The target is a cystatin domain-containing protein from Poeciliinae, with this sequence: MYILLFFLFYYFFYLNGWTEKRPESKDVQKAAQYAVEMFNKKAKNKVFFKLISITSAKSKVTNRINFKIIAILRSTICPKMKTIDLRNCILGKEQLKCQFVVTLDPGNSKYYLKSKKCHKVAKKG

The starting antibody Fv, numbered sequentially along each chain, is: VH: QVQLVQSGAEVKKPGASVKVSCKAFGYIFDDLAVHWVRQAPGQGLEWVGWILPLGGYTNYAQKFQGRVTMTRDTSISTAYMELSRLRSDDTAVYYCARHRSFSPGLAIWGQGTMVTVSS VL: DIQMTQSPSSVSASVGDRVTIACRASESIGNDLNWYQQRPGKAPQLLIYAGKKAQSGVPSRFSGSGSGTDFTLTINSLQPEDFATYYCQQSKSSPSTFGGGTKLEIK

A model of the two together, with the target as the first chain:
Amino acid sequence: MYILLFFLFYYFFYLNGWTEKRPESKDVQKAAQYAVEMFNKKAKNKVFFKLISITSAKSKVTNRINFKIIAILRSTICPKMKTIDLRNCILGKEQLKCQFVVTLDPGNSKYYLKSKKCHKVAKKG
Amino acid sequence: QVQLVQSGAEVKKPGASVKVSCKAFGYIFDDLAVHWVRQAPGQGLEWVGWILPLGGYTNYAQKFQGRVTMTRDTSISTAYMELSRLRSDDTAVYYCARHRSFSPGLAIWGQGTMVTVSS
Amino acid sequence: DIQMTQSPSSVSASVGDRVTIACRASESIGNDLNWYQQRPGKAPQLLIYAGKKAQSGVPSRFSGSGSGTDFTLTINSLQPEDFATYYCQQSKSSPSTFGGGTKLEIK
């Protein structure tokens, strides 16, 4: 009955050119790290946030590489106004679920954060 | 310091395939695309495509779609361009090239690989 | 595809002359225009990127200008080593495209 609807949905997905990516792949990890770096630079928060996990990722190739990443971020107790090694930052209590769109220009290796959409979420164990 | 070193000249018959290598030295072979550009004898420069070592993404000029395959081996910092179903008008010098970080323009070029297609 | 029209196709000039080479894009490419020099038997070398920015080590007699669709490369006080073919390239969109080249011959 709905096999035709499934094929139409699948067909439209391919026309958009988005491909599922493993969260652990090096290209997704680098894009996510860049997105979190930009989040920390622009955000009003007084503390750094760390990338905890990537729940899903997609990529799309045009004349650039586009990443759509869903990630879990968590606050730290480390203030942004100090010189701090983030590896040693104790995690705080706030957790965010973020959707990032990141673009990599293969012509100059520049990354761009095209969008971020974050909301508070309950911590999971 | 930064350089690209290509494989040696090739002589092929029509209908065969050729695979040219481009080994990178002096930089991290990941998020800087390797471009391929060819030049037929006495002719101008023609862009073939690029490969991004990070993730293996490719982008080809329409003219080569279906005949060109670009790959890489990150463990040896090497990009490859394979062109299949060779014709006499594929006779050219094939260059690999890249830009510097955060700068457009192809600043680093390999020495070129002459591919001759003749019966 | 963005077509790159380069003119003239060749030019003869004397040492000390000022030479201007034009490059026109079929649609706006902003400042995403690069210039290359190719000596006989050698790989191309980047001269100018982003329309007007000189690559490291390029003599000051080379300058680029223009934006959008119309670009020029200017060589002030031509030297014997400037005998070469010059190419423009747009790097705005895929496929990246080159102009047809300008062969500079020294009288």

Every structure here is a computed model, and every binding outcome is predicted from such models rather than measured.

What happens with heavy-chain W50N, which replaces a CDR-H2 tryptophan lying against target I65 and P106? Computed binding goes down sharply, and the starting design remains the incumbent. The candidate cannot be placed reliably on the target, so its contacts are unknown. A small, polar asparagine probably cannot cover the nonpolar patch as the broad indole ring does.

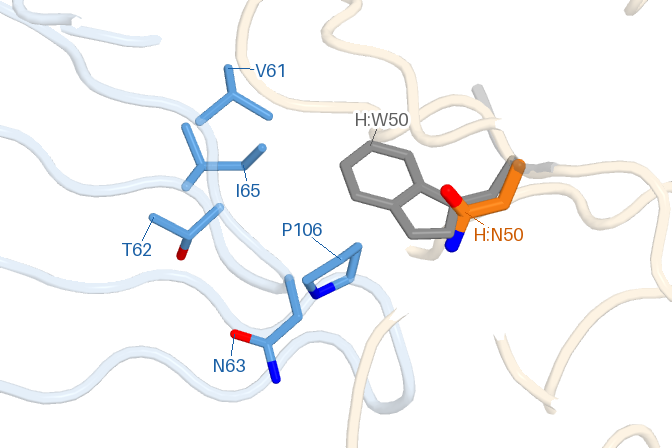
Heavy-chain W50N is overlaid on the earlier pose near target I65 and P106, with the old side chain gray, the new one orange and target residues blue. Only one of the repeated predictions is pictured each time, with dashes for its possible hydrogen bonds; the description keeps to bonds found in a majority of the models.

How does heavy-chain L52I fare alongside light-chain G51N? The leucine rests on target I65, while the glycine has no lasting contact. This candidate is a better predicted binder, and both edits are carried forward. Heavy-chain I52 reaches target P106 as well as I65, and heavy-chain Y57 now meets target F67; light-chain N51 stays out of the interface. Isoleucine's branching may fit the patch more closely, but neither edit is tested alone here.

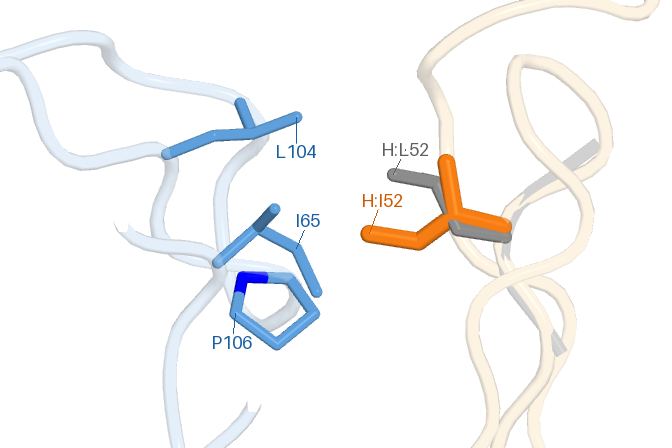
Heavy-chain L52I is shown with target I65, L104 and P106.

What does heavy-chain H35W do, given that this CDR-H1 histidine only grazes target P106? Computed binding goes up, and the candidate becomes the incumbent. The tryptophan lies against target P106 and hydrogen-bonds to its backbone. The larger ring seems to span a gap, bringing both a nonpolar face and an NH donor within reach.

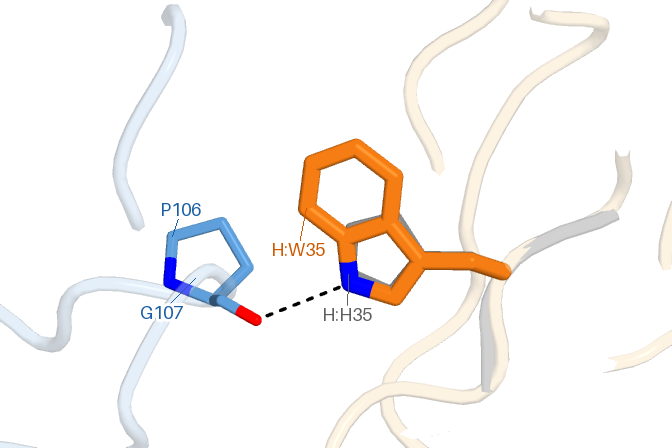
Heavy-chain H35W appears beside target P106 and G107.

What follows from pairing heavy-chain G55Y and S101T? The CDR-H2 glycine brushes target D27, and the CDR-H3 serine brushes target N108. The pair is far inferior by the score and is dropped. Heavy-chain Y55 hydrogen-bonds to target D27 and meets V61 and I65, while heavy-chain T101 reaches target K30, but the whole binder shifts. Heavy-chain A33 leaves target P106, heavy-chain W35 loses its bond there, and heavy-chain W50 leaves target I65. Heavy-chain D31 also nears the like-charged target D27. The new contacts apparently cannot repay this disruption.

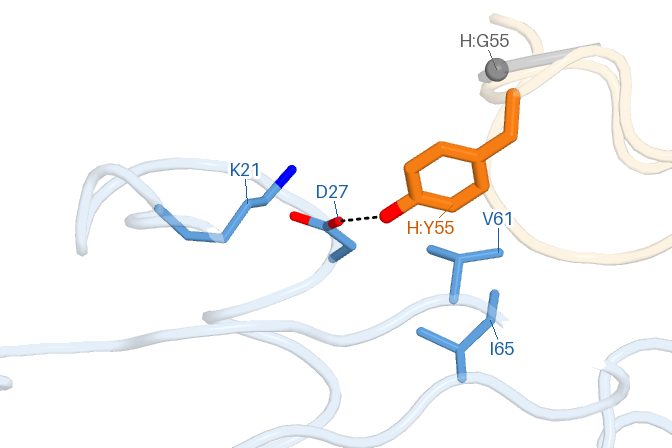
Heavy-chain G55Y is shown near target D27, V61 and I65, with the old binder overlaid on the new pose.

Where do heavy-chain D31Q, I52M and Y57T lead, together with light-chain S93T? The aspartate forms a salt bridge with target K30 and a hydrogen bond with Y111, and the isoleucine touches target I65, L104 and P106. The tyrosine bonds to target D27 and covers S59, V61, I65 and F67, while the serine skims target N63. The result is a much poorer predicted binder with no trustworthy placement, and it is discarded. Removing both a charge pair and a broad aromatic surface is a plausible cause.

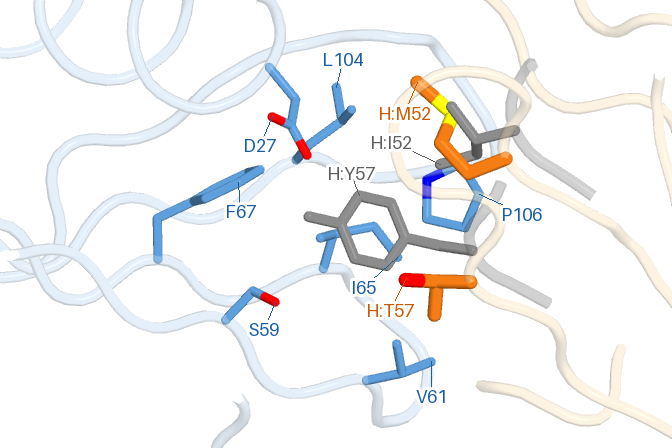
Heavy-chain Y57T and I52M are overlaid on the earlier pose near target D27, V61, I65, F67 and P106.

What about heavy-chain S101G alone, removing a side chain from a residue that scarcely meets target N108? Computed binding goes down, so the serine stays. The glycine makes only glancing contact with target N108 and S109, which does not explain the loss. Extra flexibility in CDR-H3 is one possibility.

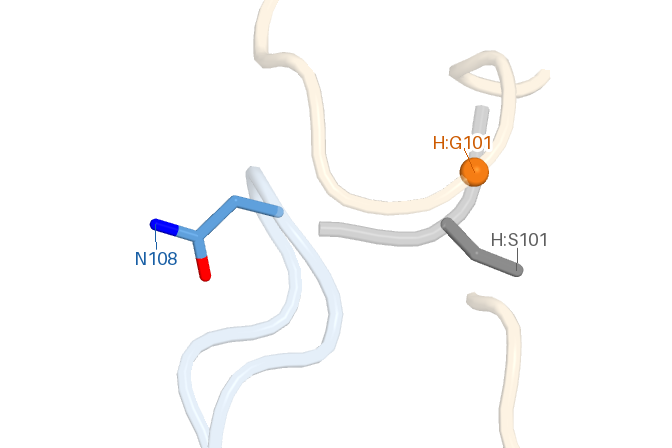
Heavy-chain S101G is drawn next to target N108.

How does heavy-chain W35Y compare with the tryptophan, which presses on target P106 and bonds to its backbone? It is inferior by the score, and tryptophan is retained. Tyrosine keeps the hydrogen bond but loses the packing, suggesting that the ring's size and shape matter as well as its donor.

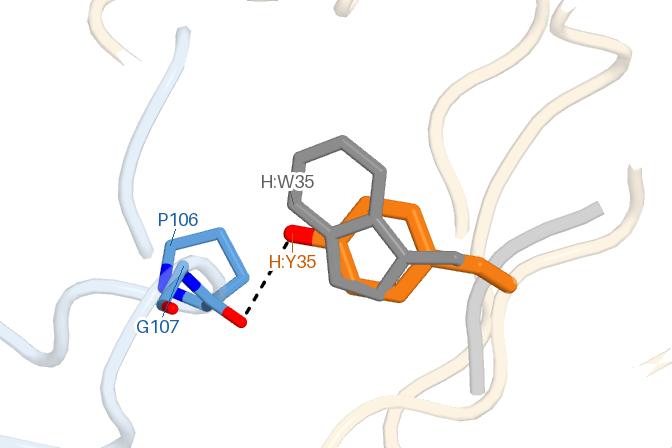
Heavy-chain W35Y is shown with target P106 and G107.

What comes of heavy-chain D31A with L54E? The aspartate engages target K30 and Y111, and the leucine leans on K26 and D27 in the target's helix. Computed binding falls steeply, no dependable pose emerges, and the incumbent stands. Alanine cannot form the salt bridge, and glutamate would put a negative charge beside target D27; either or both could be responsible.

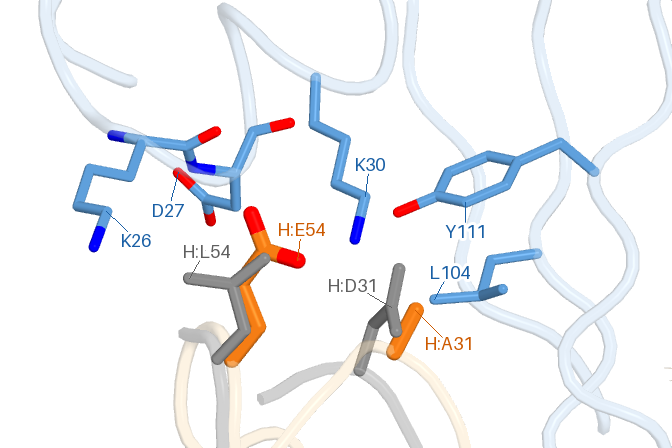
Heavy-chain L54E and D31A are overlaid on the earlier pose near target K26, D27, K30 and Y111.

What is the effect of heavy-chain I28T, L32N, H99N and S103T together? The isoleucine has no stable contact, the leucine rests on target S109, and the serine grazes target G107 and N108. The histidine lies along target G107 to S109, bonding to S109 and the P106 backbone. This candidate is superior by the score, and all four edits enter the incumbent.

Heavy-chain N32 and N99 both hydrogen-bond to target S109. Heavy-chain N99 and the backbone of T103 bond to the target N108 backbone, and heavy-chain P104 settles against that residue. Heavy-chain T28 remains uninvolved, and heavy-chain positions 52 and 99 give up their contacts with target P106. Compact polar residues may suit this polar loop, though the credit belongs to the group.

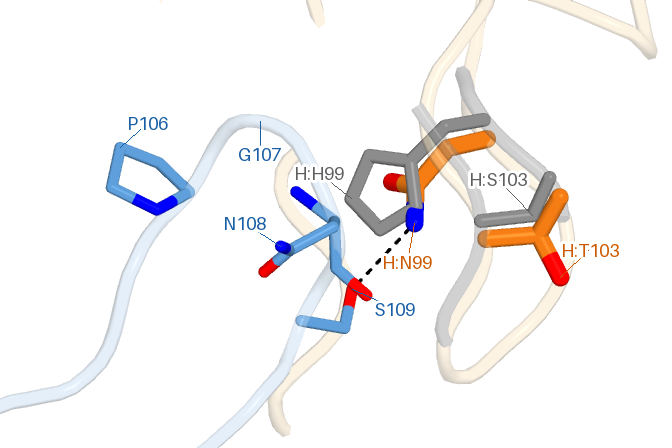
Heavy-chain H99N and S103T are shown along target P106, G107, N108 and S109.

What if heavy-chain I52L restores the original leucine, where isoleucine now touches target I65 and L104? Computed binding is about unchanged, and isoleucine stays. Leucine keeps only target I65; heavy-chain W35 gains packing against target P106, while heavy-chain D31 loses it against target Y111. Either isomer seems adequate in this setting, a reason for caution in crediting isoleucine with the earlier gain.

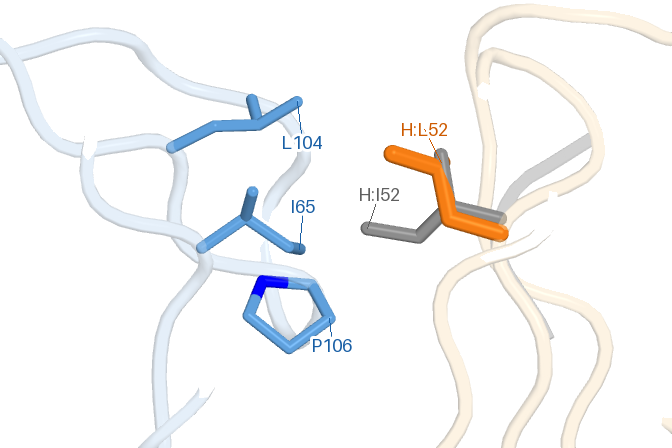
Heavy-chain I52L appears with target I65, L104 and P106.

How does the design respond to heavy-chain N32S, P104R and G105P plus light-chain K92R? The asparagine bonds to target S109 and the proline sits against target N108, while the glycine and lysine lightly touch target G107 and N63, respectively. It becomes a far poorer predicted binder, and none of the edits is kept. The bond from heavy-chain position 32 disappears, heavy-chain R104 finds no steady partner, and the other edited sites remain marginal. Heavy-chain F102 gains contact with target S109, but it and heavy-chain T103 lose their backbone bonds to target N108. Moving a proline probably reshapes CDR-H3.

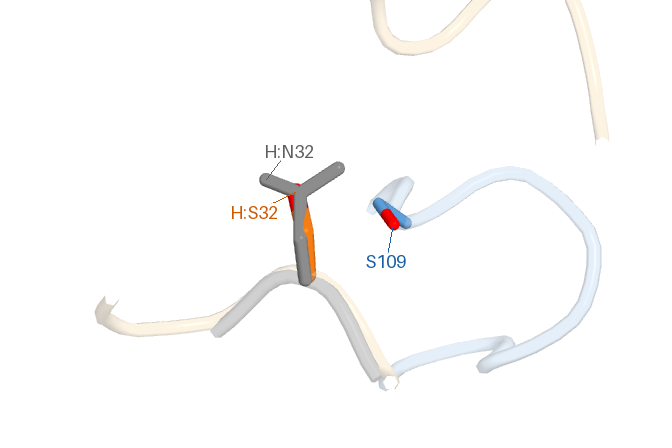
Heavy-chain N32S is drawn beside target S109.

What does light-chain D32Y bring to a CDR-L1 position with no regular target contact? The candidate is about level by the score and is not adopted. The tyrosine hydrogen-bonds to target R64, and heavy-chain Y57 adds a bond to target K21. Such bonds at the rim may do little more than replace bonds to water.

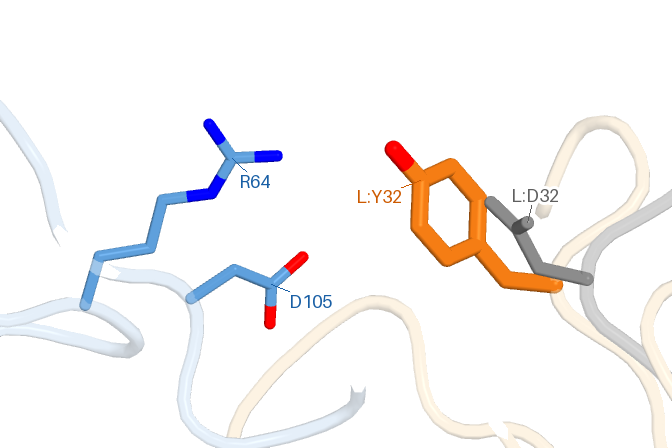
Light-chain D32Y is shown with target R64 and D105.

And heavy-chain N32K, which replaces the asparagine bonded to target S109? It is a comparable predicted binder, so the incumbent is unchanged. Lysine only skims target S109, implying that this particular hydrogen bond contributes little by itself.

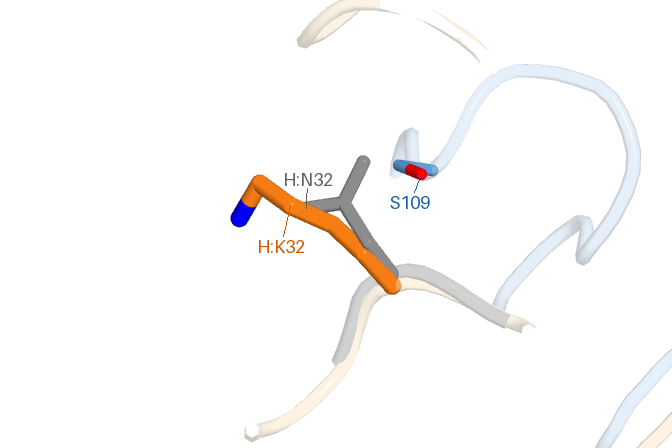
Heavy-chain N32K appears next to target S109.

What happens when heavy-chain Y57I is made alone? The tyrosine hydrogen-bonds to target D27 and S59 and spreads over V61, I65 and F67. Computed binding goes down, and tyrosine keeps its place. Isoleucine retains only target I65 and F67. Heavy-chain W50 and N59 move against target V61 and heavy-chain I52 against target P106, but heavy-chain N59 loses its bond to the target T62 backbone. This site seems to reward a ring that covers the strand surface while its hydroxyl reaches polar partners.

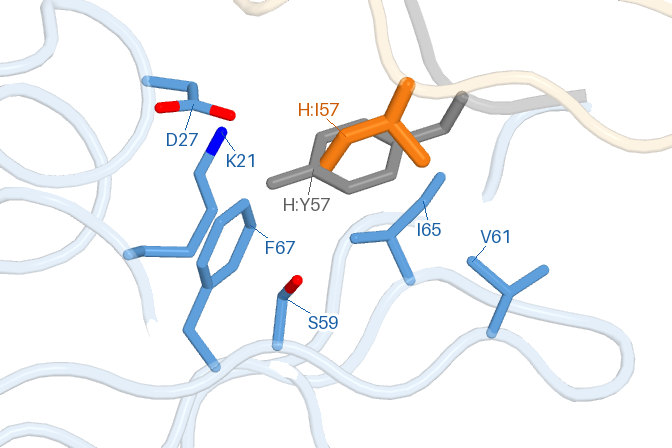
Heavy-chain Y57I is shown among target D27, S59, V61, I65 and F67.

How do heavy-chain N32G, W35T, N99Q and F102R perform as a set? Both asparagines bond to target S109, and the tryptophan to the target P106 backbone. Heavy-chain N99 and F102 bond to the target N108 backbone, with the phenylalanine also resting on target K110. The set is greatly inferior by the score and is left behind.

Heavy-chain T35 loses touch with the target, and G32 nearly does. Heavy-chain Q99 lies against target G107 and N108 but bonds only to S109. Heavy-chain R102 keeps its backbone bond while leaving target K110, and heavy-chain T103 loses its own. New packing appears at target P106 and N63, yet a looser hold along the target loop likely outweighs it.

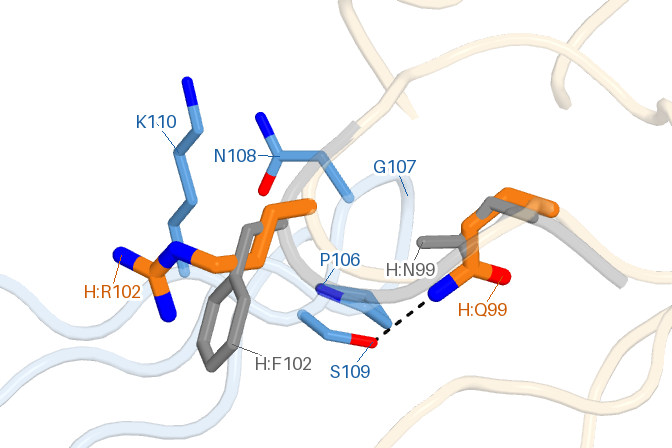
Heavy-chain N99Q and F102R are drawn along target P106 to K110.

What results from heavy-chain D31T, I52V and L54F with light-chain S94I? The aspartate pairs with target K30 and bonds to Y111, and the isoleucine meets target I65 and L104. The leucine lies on target K26, D27 and K30, and the serine on target N63. This is a poorer predicted binder, so the incumbent holds. Heavy-chain T31 touches target K30, L104 and Y111 without the polar bonds, and heavy-chain V52 keeps only target I65. The other new residues retain their predecessors' partners. The missing salt bridge is a reasonable suspect, though it is not isolated.

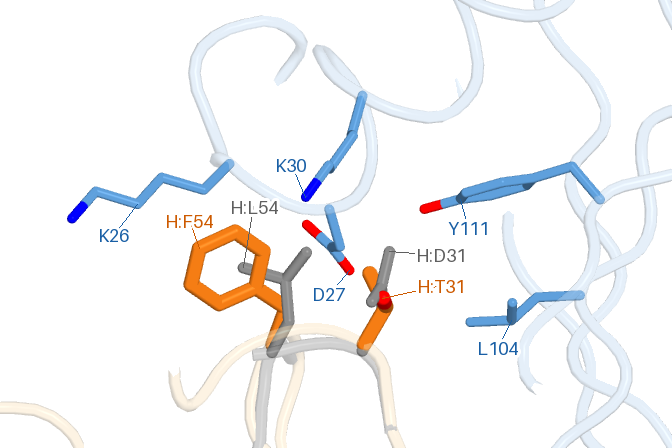
Heavy-chain D31T and L54F are shown with target K26, D27, K30, L104 and Y111.

Where do heavy-chain N32G, Y57S, R100N and S101T leave the design? The asparagine bonds to target S109, the tyrosine spans target D27 and the neighboring strands, and the arginine and serine just brush target N108. Computed binding goes down, and the edits are set aside. Heavy-chain S57 retains only target I65, and the other edited sites make faint contact or none. Heavy-chain T103 loses its bond to target N108, despite added packing at target P106 and V61. Losing the tyrosine probably contributes, as its replacement alone was also unfavorable.

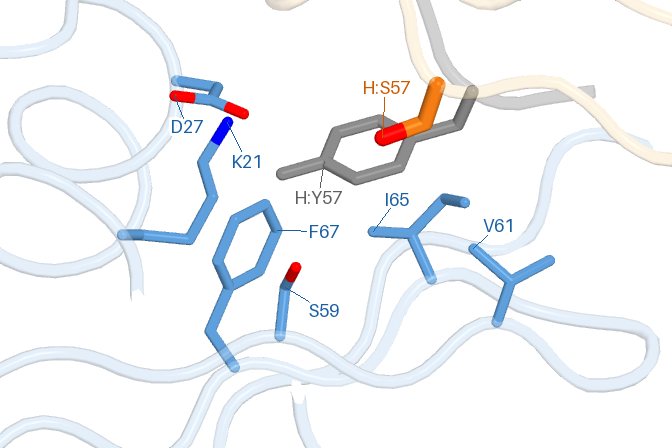
Heavy-chain Y57S appears among target D27, S59, V61, I65 and F67.

The best design overall carries heavy-chain I28T, L32N, H35W, L52I, H99N and S103T with light-chain G51N. It is a far better predicted binder than the start, and its interface is modeled with confidence. Its sequence is: VH: QVQLVQSGAEVKKPGASVKVSCKAFGYTFDDNAVWWVRQAPGQGLEWVGWIIPLGGYTNYAQKFQGRVTMTRDTSISTAYMELSRLRSDDTAVYYCARNRSFTPGLAIWGQGTMVTVSS VL: DIQMTQSPSSVSASVGDRVTIACRASESIGNDLNWYQQRPGKAPQLLIYANKKAQSGVPSRFSGSGSGTDFTLTINSLQPEDFATYYCQQSKSSPSTFGGGTKLEIK

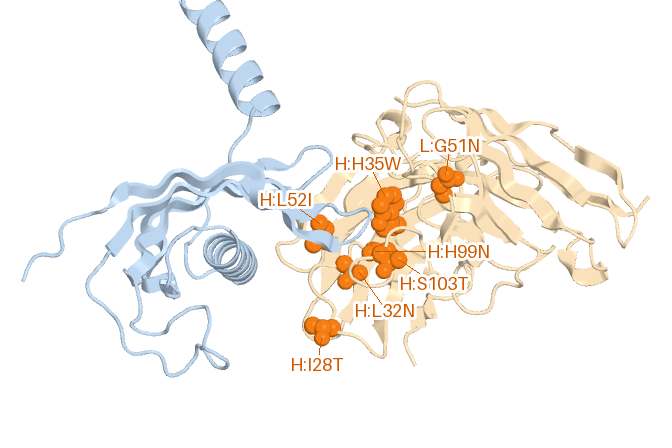
The whole final complex shows the target in pale blue and the binder in pale orange, with side chains that differ from the start as orange spheres.

The predictions favor an interface carried almost entirely by the heavy chain. The nonpolar patch around target I65 and P106 suits heavy-chain W50, supported by A33 and by either isoleucine or leucine at position 52. Tryptophan is preferred to histidine or tyrosine at heavy-chain position 35, where it reaches the target P106 backbone. Heavy-chain Y57 supplies both aromatic cover for the strands and hydrogen bonds to target D27 and S59.

At the helix, the favored arrangement has acidic heavy-chain D30 and D31 facing target K30, with nonpolar heavy-chain L54 alongside. Along target N108 and S109, it has compact, polar heavy-chain N99 and a CDR-H3 shape that lets F102 and T103 pair with the target backbone, with heavy-chain P104 close by. Much of the evidence for these two regions comes from grouped edits. Heavy-chain position 32 tolerates lysine, and an added light-chain hydrogen bond at the rim brings no clear gain.

The predictions argue against shrinking the aromatics at heavy-chain positions 35, 50 and 57, or placing glycine at heavy-chain position 101. More tentatively, they discourage removing the charge of heavy-chain D31, putting an acid beside target D27, adding bulk at heavy-chain G55, or moving the CDR-H3 proline.